The binder covers a surface of a nucleotidyltransferase domain-containing protein from the Terrabacteria group, where a helix bearing a tryptophan and aliphatic side chains lies beside a strand, with acidic loop residues and several arginines around the rim.

Target: MSSEKGKGEQVATKLPEGDLLQRILEKIVRGYAPERVILFGSYAYGEPRPESDIDLLIIKETERRPLERWVELKRLLRDRNRLIAVSPLVYTPEEVRERLAMGDMFLEEVLKSGEVLYERPSGSRQ

Starting minibinder, 64 residues: QNEYYYELKKEDYEKFKRELKKNGLNFSEKETKSLFFDLYRIVKIEDVSFDEVLELFIEFLKEQ

Structure prediction before any mutation:
Amino acid sequence: MSSEKGKGEQVATKLPEGDLLQRILEKIVRGYAPERVILFGSYAYGEPRPESDIDLLIIKETERRPLERWVELKRLLRDRNRLIAVSPLVYTPEEVRERLAMGDMFLEEVLKSGEVLYERPSGSRQ
Amino acid sequence: QNEYYYELKKEDYEKFKRELKKNGLNFSEKETKSLFFDLYRIVKIEDVSFDEVLELFIEFLKEQ
């Protein structure tokens, strides 16, 4: 029993949009409980515009099919009963490994250049 | 990244826009592109066709 998760939000870096991106991250961590959340796309690589979507790779152990994961995230992130401009992409840890082994260049770039916003503390050090 | 997907999937994008209009779903151009990129990335993971995923995706949007 050595986890510090749940005491408060652990945000590794300053976020470009301040309260909005931080608020989104908090909703995802509390409501979806992912293994990892990675910011990619324009907000991570230096080309954001005010109208740009917030692109998030969410790594989550789940048996849900990909469309259902997206639906769950869009419902969770609805603010004032509206869809918000977040583009969530949800892979399981196994899917990440499989796609990297296949040479998925998109995923390689996200993992290499994206910004890790959250990673669940693991008990795997045992 | 977005530019490559849009150019490679232009026919699918036009089909998506037609399906939105047919179903009375009114989104801005920005929202439509955002939803299409979500759809396209979902399709790449799903083990079924674009048309099948599109049908389910449209049904979700109609419920919102």

Every structure and every effect on binding here comes from computation, not experiment.

The binder's second helix lays Leu35, Asp38 and Ile42 against target Trp70, and its third helix adds Phe57 and Phe60. Between those helices, Glu46 pairs with target Arg65. Each candidate is built on the running best, initially this starting design, and compared with it.

S34H/L61M is predicted to disfavor complex formation. His34 keeps the serine's hydrogen bond to target Asp53, and position 61 only grazes the target either way. Binder Ile42 loses its contact with target Pro66, which may contribute, but neither substitution is an obvious culprit.

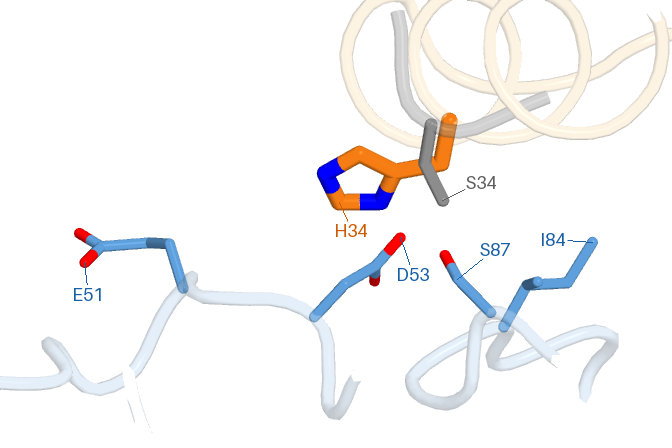
S34H near target Glu51, Asp53 and Ser87, with the old side chain gray, the new one orange and target residues blue. These views use one predicted model apiece and draw its polar contacts as dashes; the text goes by what most predictions agree on, which may be fewer bonds.

Following I45M/E46N, the modelled complex is far less stable. The binder shifts, and Met45 trades the isoleucine's packing against target Pro66 and Tyr91 for Leu89 and Phe106. Shorter, neutral Asn46 loses both the salt bridge to target Arg65 and the hydrogen bond to the Leu67 backbone, plausibly freeing an anchor.

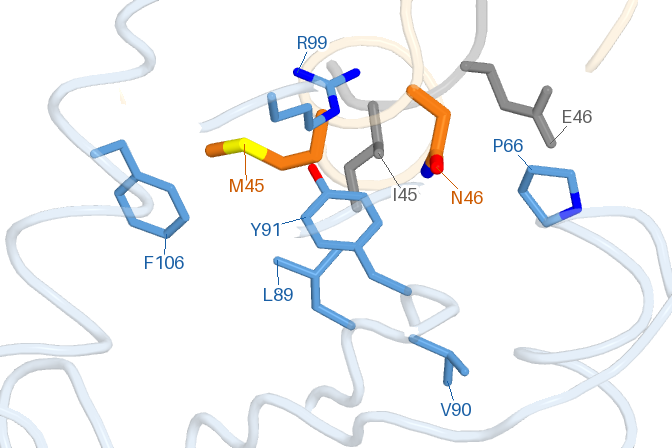
I45M/E46N near target Pro66, Leu89 and Tyr91, with the old binder overlaid on the new pose.

The predicted binding verdict on E46N/Q64V is much worse. Glu46 is replaced again, along with Gln64, which hydrogen bonds to target Arg78. No reliable bound arrangement emerges, but the shared substitution casts suspicion on E46N.

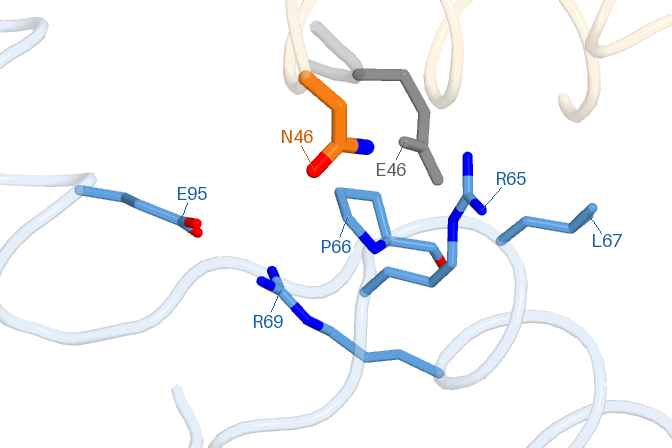
E46N, overlaid on the earlier pose, near target Arg65, Pro66 and Leu67.

With R41L/F60L in place, computed binding falls sharply, and the binder's placement is uncertain. Leucine cannot reproduce Arg41's salt bridge to target Asp55, and it offers less surface than Phe60 to target Trp70, Val71 and Arg75. Either loss could be responsible.

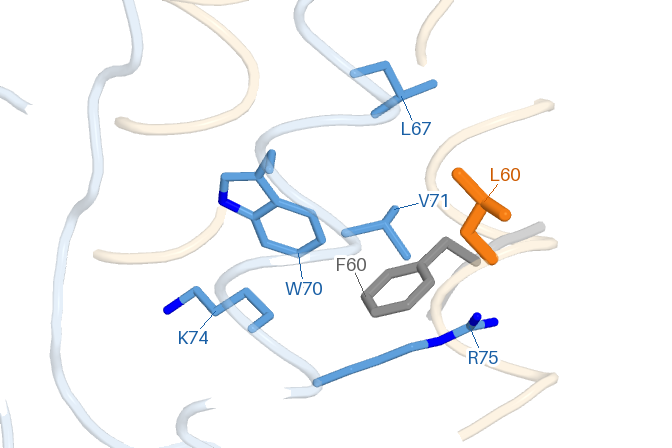
F60L beside target Trp70, Val71 and Arg75.

The binder with Q1W/S34R/I45W/E46F is expected to bind far less avidly than the running best. There is no trustworthy structure to inspect. Adjacent aromatics may crowd the area around target Pro66, and phenylalanine cannot supply Glu46's charge.

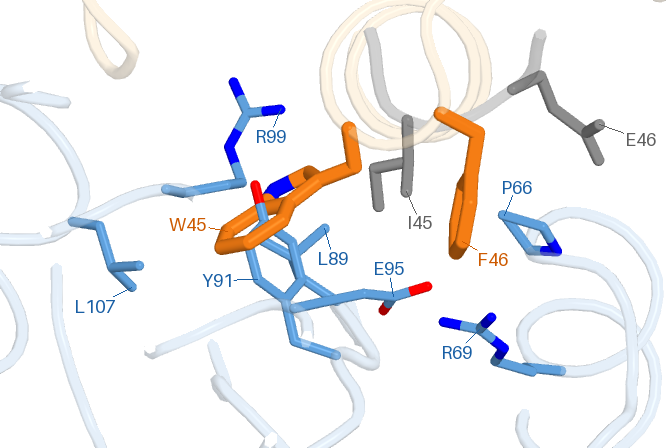
I45W/E46F, overlaid on the earlier pose, near target Pro66, Tyr91 and Arg99.

S34D/D38S/I42W/F57I strongly disfavors complex formation in the prediction, leaving the docking unresolved. Three of the replaced residues touch target Trp70, and Asp38 hydrogen bonds to both it and Ser87. Disturbing that cluster while putting a negative charge beside target Asp53 offers several possible causes.

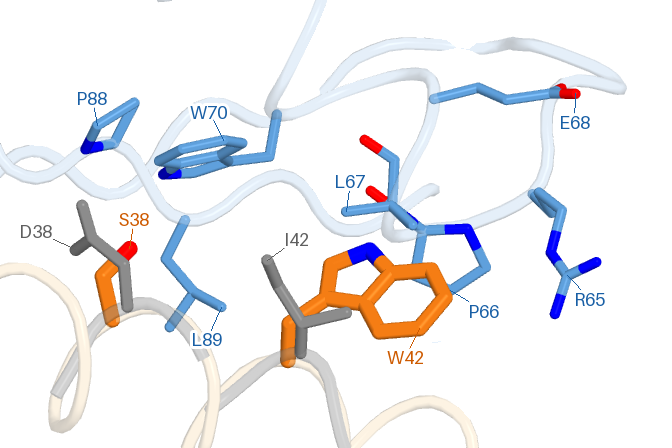
D38S/I42W, overlaid on the earlier pose, near target Pro66, Leu67 and Trp70.

Following L56I/F57H, the computed complex is much less stable and has no dependable geometry. In the running best, Leu56 rests on target Leu67 and Phe57 on Trp70. Histidine is a more polar partner for the indole, and beta-branched isoleucine suits helices less well, so both could hurt.

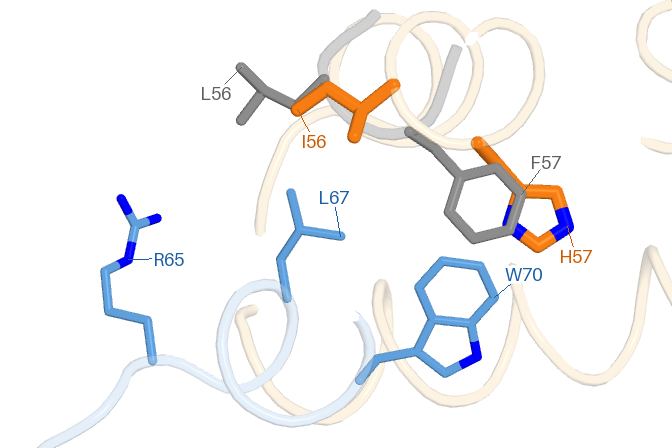
L56I/F57H beside target Arg65, Leu67 and Trp70.

For Y5R/I42V/F60L/Q64A, the verdict is far poorer predicted binding. The new contacts cannot be assigned, but trimming both Ile42 and Phe60 probably thins the hydrophobic cover over target Trp70. Alanine also lacks the amide that Gln64 offers target Arg78.

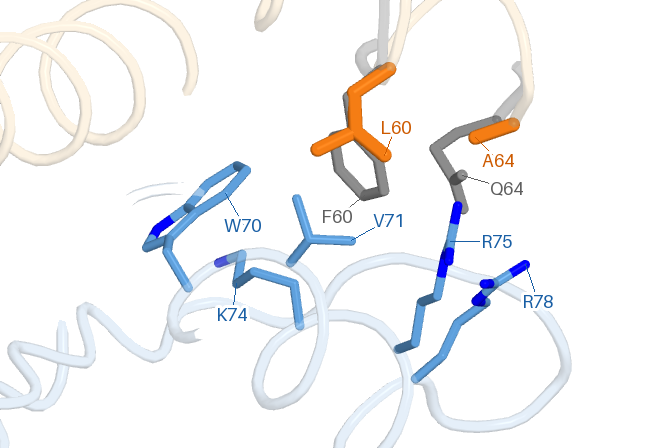
F60L/Q64A, overlaid on the earlier pose, near target Trp70, Arg75 and Arg78.

With K44Q/E63A in place, predicted binding rises. Lys44 holds a positive charge close to target Arg99, whereas neutral Gln44 hydrogen bonds to that arginine through its backbone. Ala63 gives up a salt bridge to target Arg75, so relief of repulsion seems the likelier source of the gain, although neither substitution is tested alone. This candidate becomes the running best.

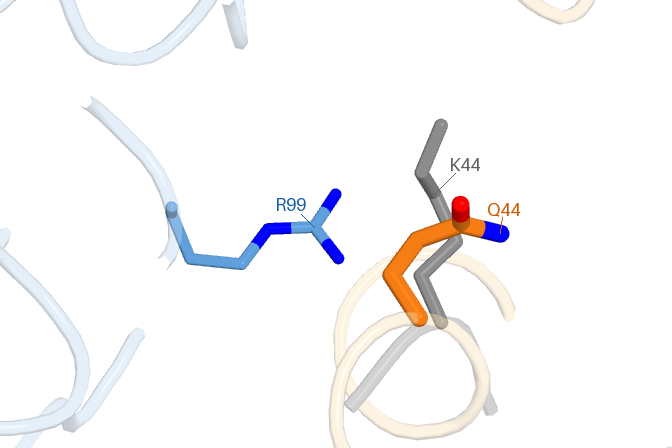
K44Q beside target Arg99.

Adding L35Q/F60M is predicted to make the binder far less avid, and no convincing complex results. Both original side chains lie against target Trp70. A polar amide and a flexible thioether presumably cover it less well than leucine and a phenyl ring.

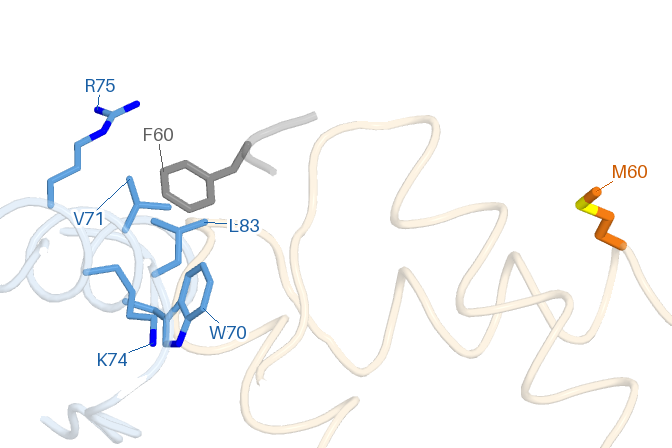
F60M, overlaid on the earlier pose, near target Trp70, Val71 and Arg75.

K30R/L56E favors complex formation in the model. Glu56 still touches target Leu67, as the leucine does, and adds a salt bridge to Arg65. Arg30 stays against target Glu51, though here without the lysine's hydrogen bond to its backbone. The new charge pair is the more apparent explanation, and both substitutions are carried forward.

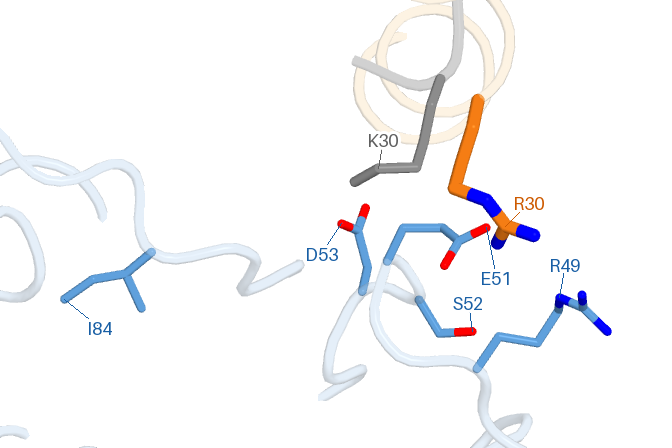
K30R near target Glu51, Ser52 and Asp53.

Following R18E/Q44P, the predicted complex is less stable. Position 18 has no lasting target contact, and position 44 now only brushes target Arg99, whether glutamine or proline. Contacts elsewhere are both gained and lost, leaving the cause unclear, though proline may strain the end of the second helix.

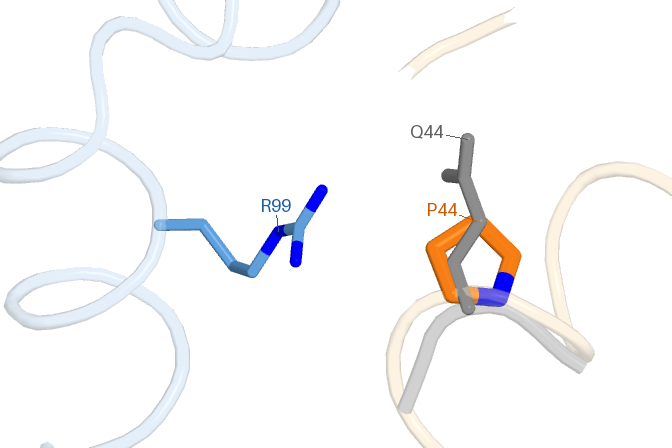
Q44P beside target Arg99.

The computed verdict on Q44P/I45A is greatly worsened binding. Ile45 reaches target Pro66, Tyr91 and Arg99 in the running best, while alanine reaches only Pro66. Since the previous candidate also has Pro44 and suffers less, the lost bulk at 45 probably adds to the damage.

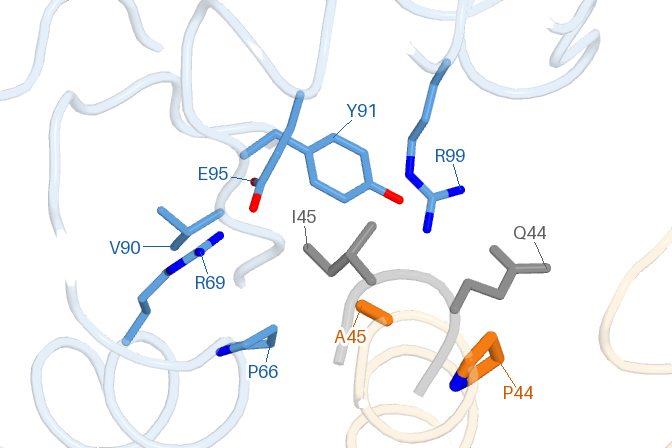
Q44P/I45A near target Pro66, Tyr91 and Arg99.

With L35I/E46N in place, modelled binding drops steeply. Ile35 still meets target Trp70, but Asn46 again loses the links to target Arg65 and the Leu67 backbone. The binder moves, taking its Ile45 off Pro66 and its Phe60 off Trp70. E46N has now fared badly with three different partners, which suggests that the glutamate helps position both helices.

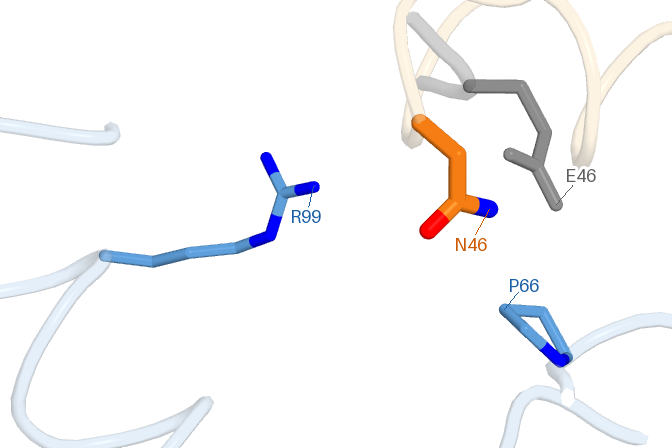
E46N near target Pro66 and Arg99, with the old binder overlaid on the new pose.

The binder with Q44P/F60Q is expected to bind about as avidly as the running best, which stays in place. Gln60 keeps contact with target Val71 and picks up Leu67, but leaves Trp70, Lys74 and Arg75. As the binder resettles, its Phe57 gains target Leu67, its Arg41 gains Phe40 and Asp55, and its Pro44 backbone hydrogen bonds to Arg99. These gains may offset the missing ring.

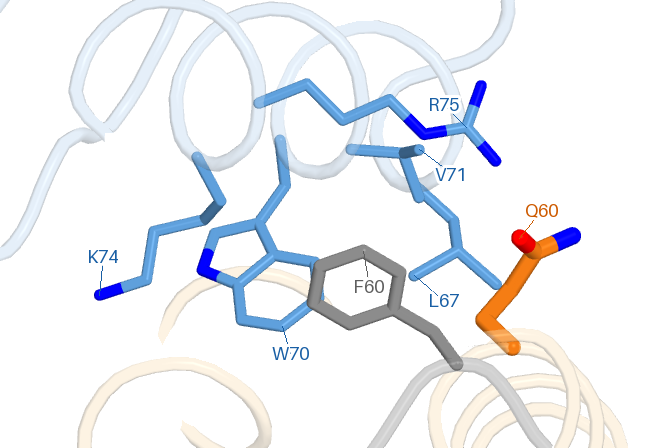
F60Q beside target Leu67, Trp70 and Val71.

S34E/L35M/Q44M/F57N is computed to disfavor complex formation heavily, with no well-defined binding mode. Glu34 would bring a like charge toward target Asp53, while Met35 and Asn57 alter two partners of target Trp70. The individual effects cannot be separated.

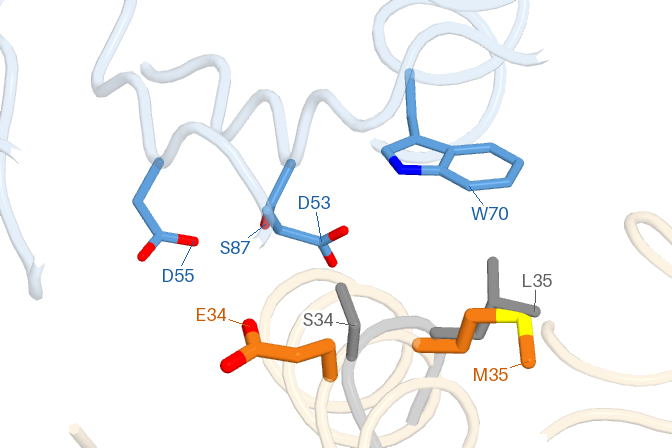
S34E/L35M, overlaid on the earlier pose, near target Asp53, Asp55 and Trp70.

Following E11P/N26K/I45L/A63Q, the modelled complex is more stable. Leu45 retains target Pro66, Tyr91 and Arg99 and also reaches Glu95, perhaps because its branch sits farther from the backbone. Positions 11 and 26 make no persistent target contact, and Gln63 only skims target Arg75. Leucine is the most visible explanation, though the others may act indirectly. All four enter the running best.

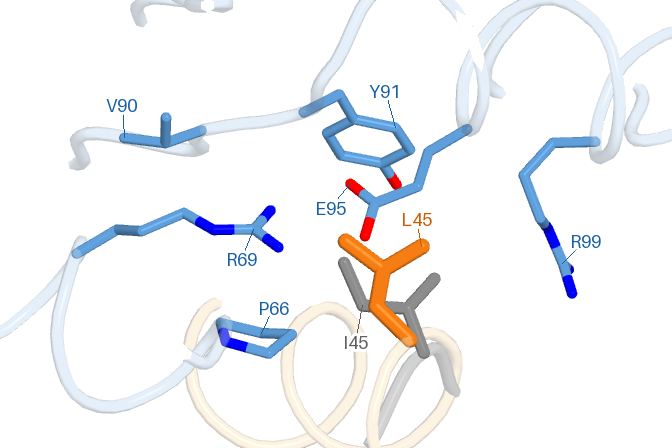
I45L among target Pro66, Tyr91, Glu95 and Arg99.

For T32I/L45A, the predicted verdict is worsened binding. Position 32 does not engage the target in either form. Ala45 keeps only target Pro66, and binder Phe37 loses Phe40, Leu89 and Phe106. New salt bridges to target Lys74 and Asp55 apparently fail to repay the lost packing.

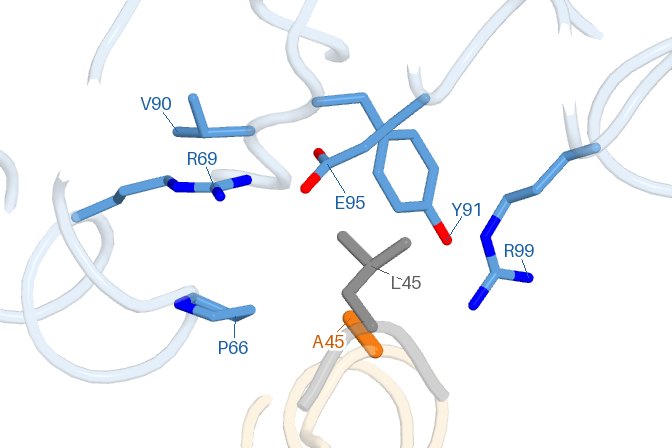
L45A among target Pro66, Tyr91, Glu95 and Arg99.

The best design overall is therefore the one produced by E11P/N26K/I45L/A63Q. Relative to the start it carries E11P/N26K/K30R/K44Q/I45L/L56E/E63Q, and it is predicted to bind far better, with a confidently modelled interface.

Final sequence: QNEYYYELKKPDYEKFKRELKKNGLKFSERETKSLFFDLYRIVQLEDVSFDEVLEEFIEFLKQQ

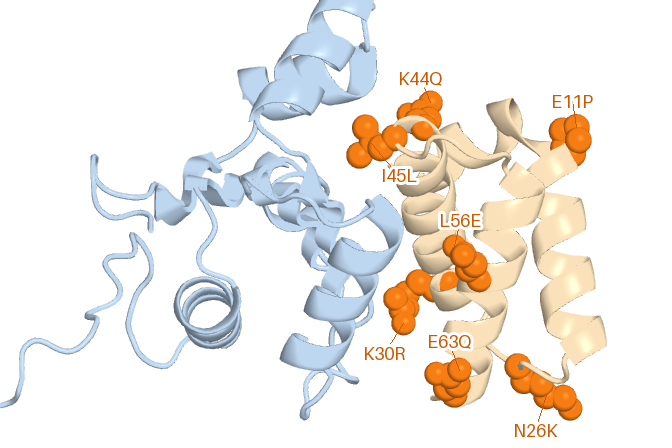
The whole final complex, with the target pale blue, the binder pale orange and side chains that differ from the start as orange spheres.

For this target, the predictions favor hydrophobic cover around Trp70, supplied by binder Leu35, Ile42, Phe57 and Phe60, with Asp38 hydrogen bonding to target Trp70 and Ser87. Binder Phe37 and Arg41 extend the interface over target Leu89 and Phe106. Position 45 does best with a sizeable aliphatic side chain, here leucine, spanning target Pro66 to Tyr91 and Arg99. At the rim, the favored pattern is glutamate at 46 and 56 facing target Arg65, neutral glutamine at 44 beside Arg99, and a basic residue at 30 plus serine at 34 toward the acidic Glu51 and Asp53 loop.

Because the substitutions come in groups, the warnings are inferences too. The predictions argue most consistently against replacing Glu46 or cutting position 45 to alanine, and more tentatively against an acid at 34. They also discourage smaller or more polar side chains around target Trp70: only the candidate with Gln60 breaks even, and it does so in a shifted pose with new contacts elsewhere.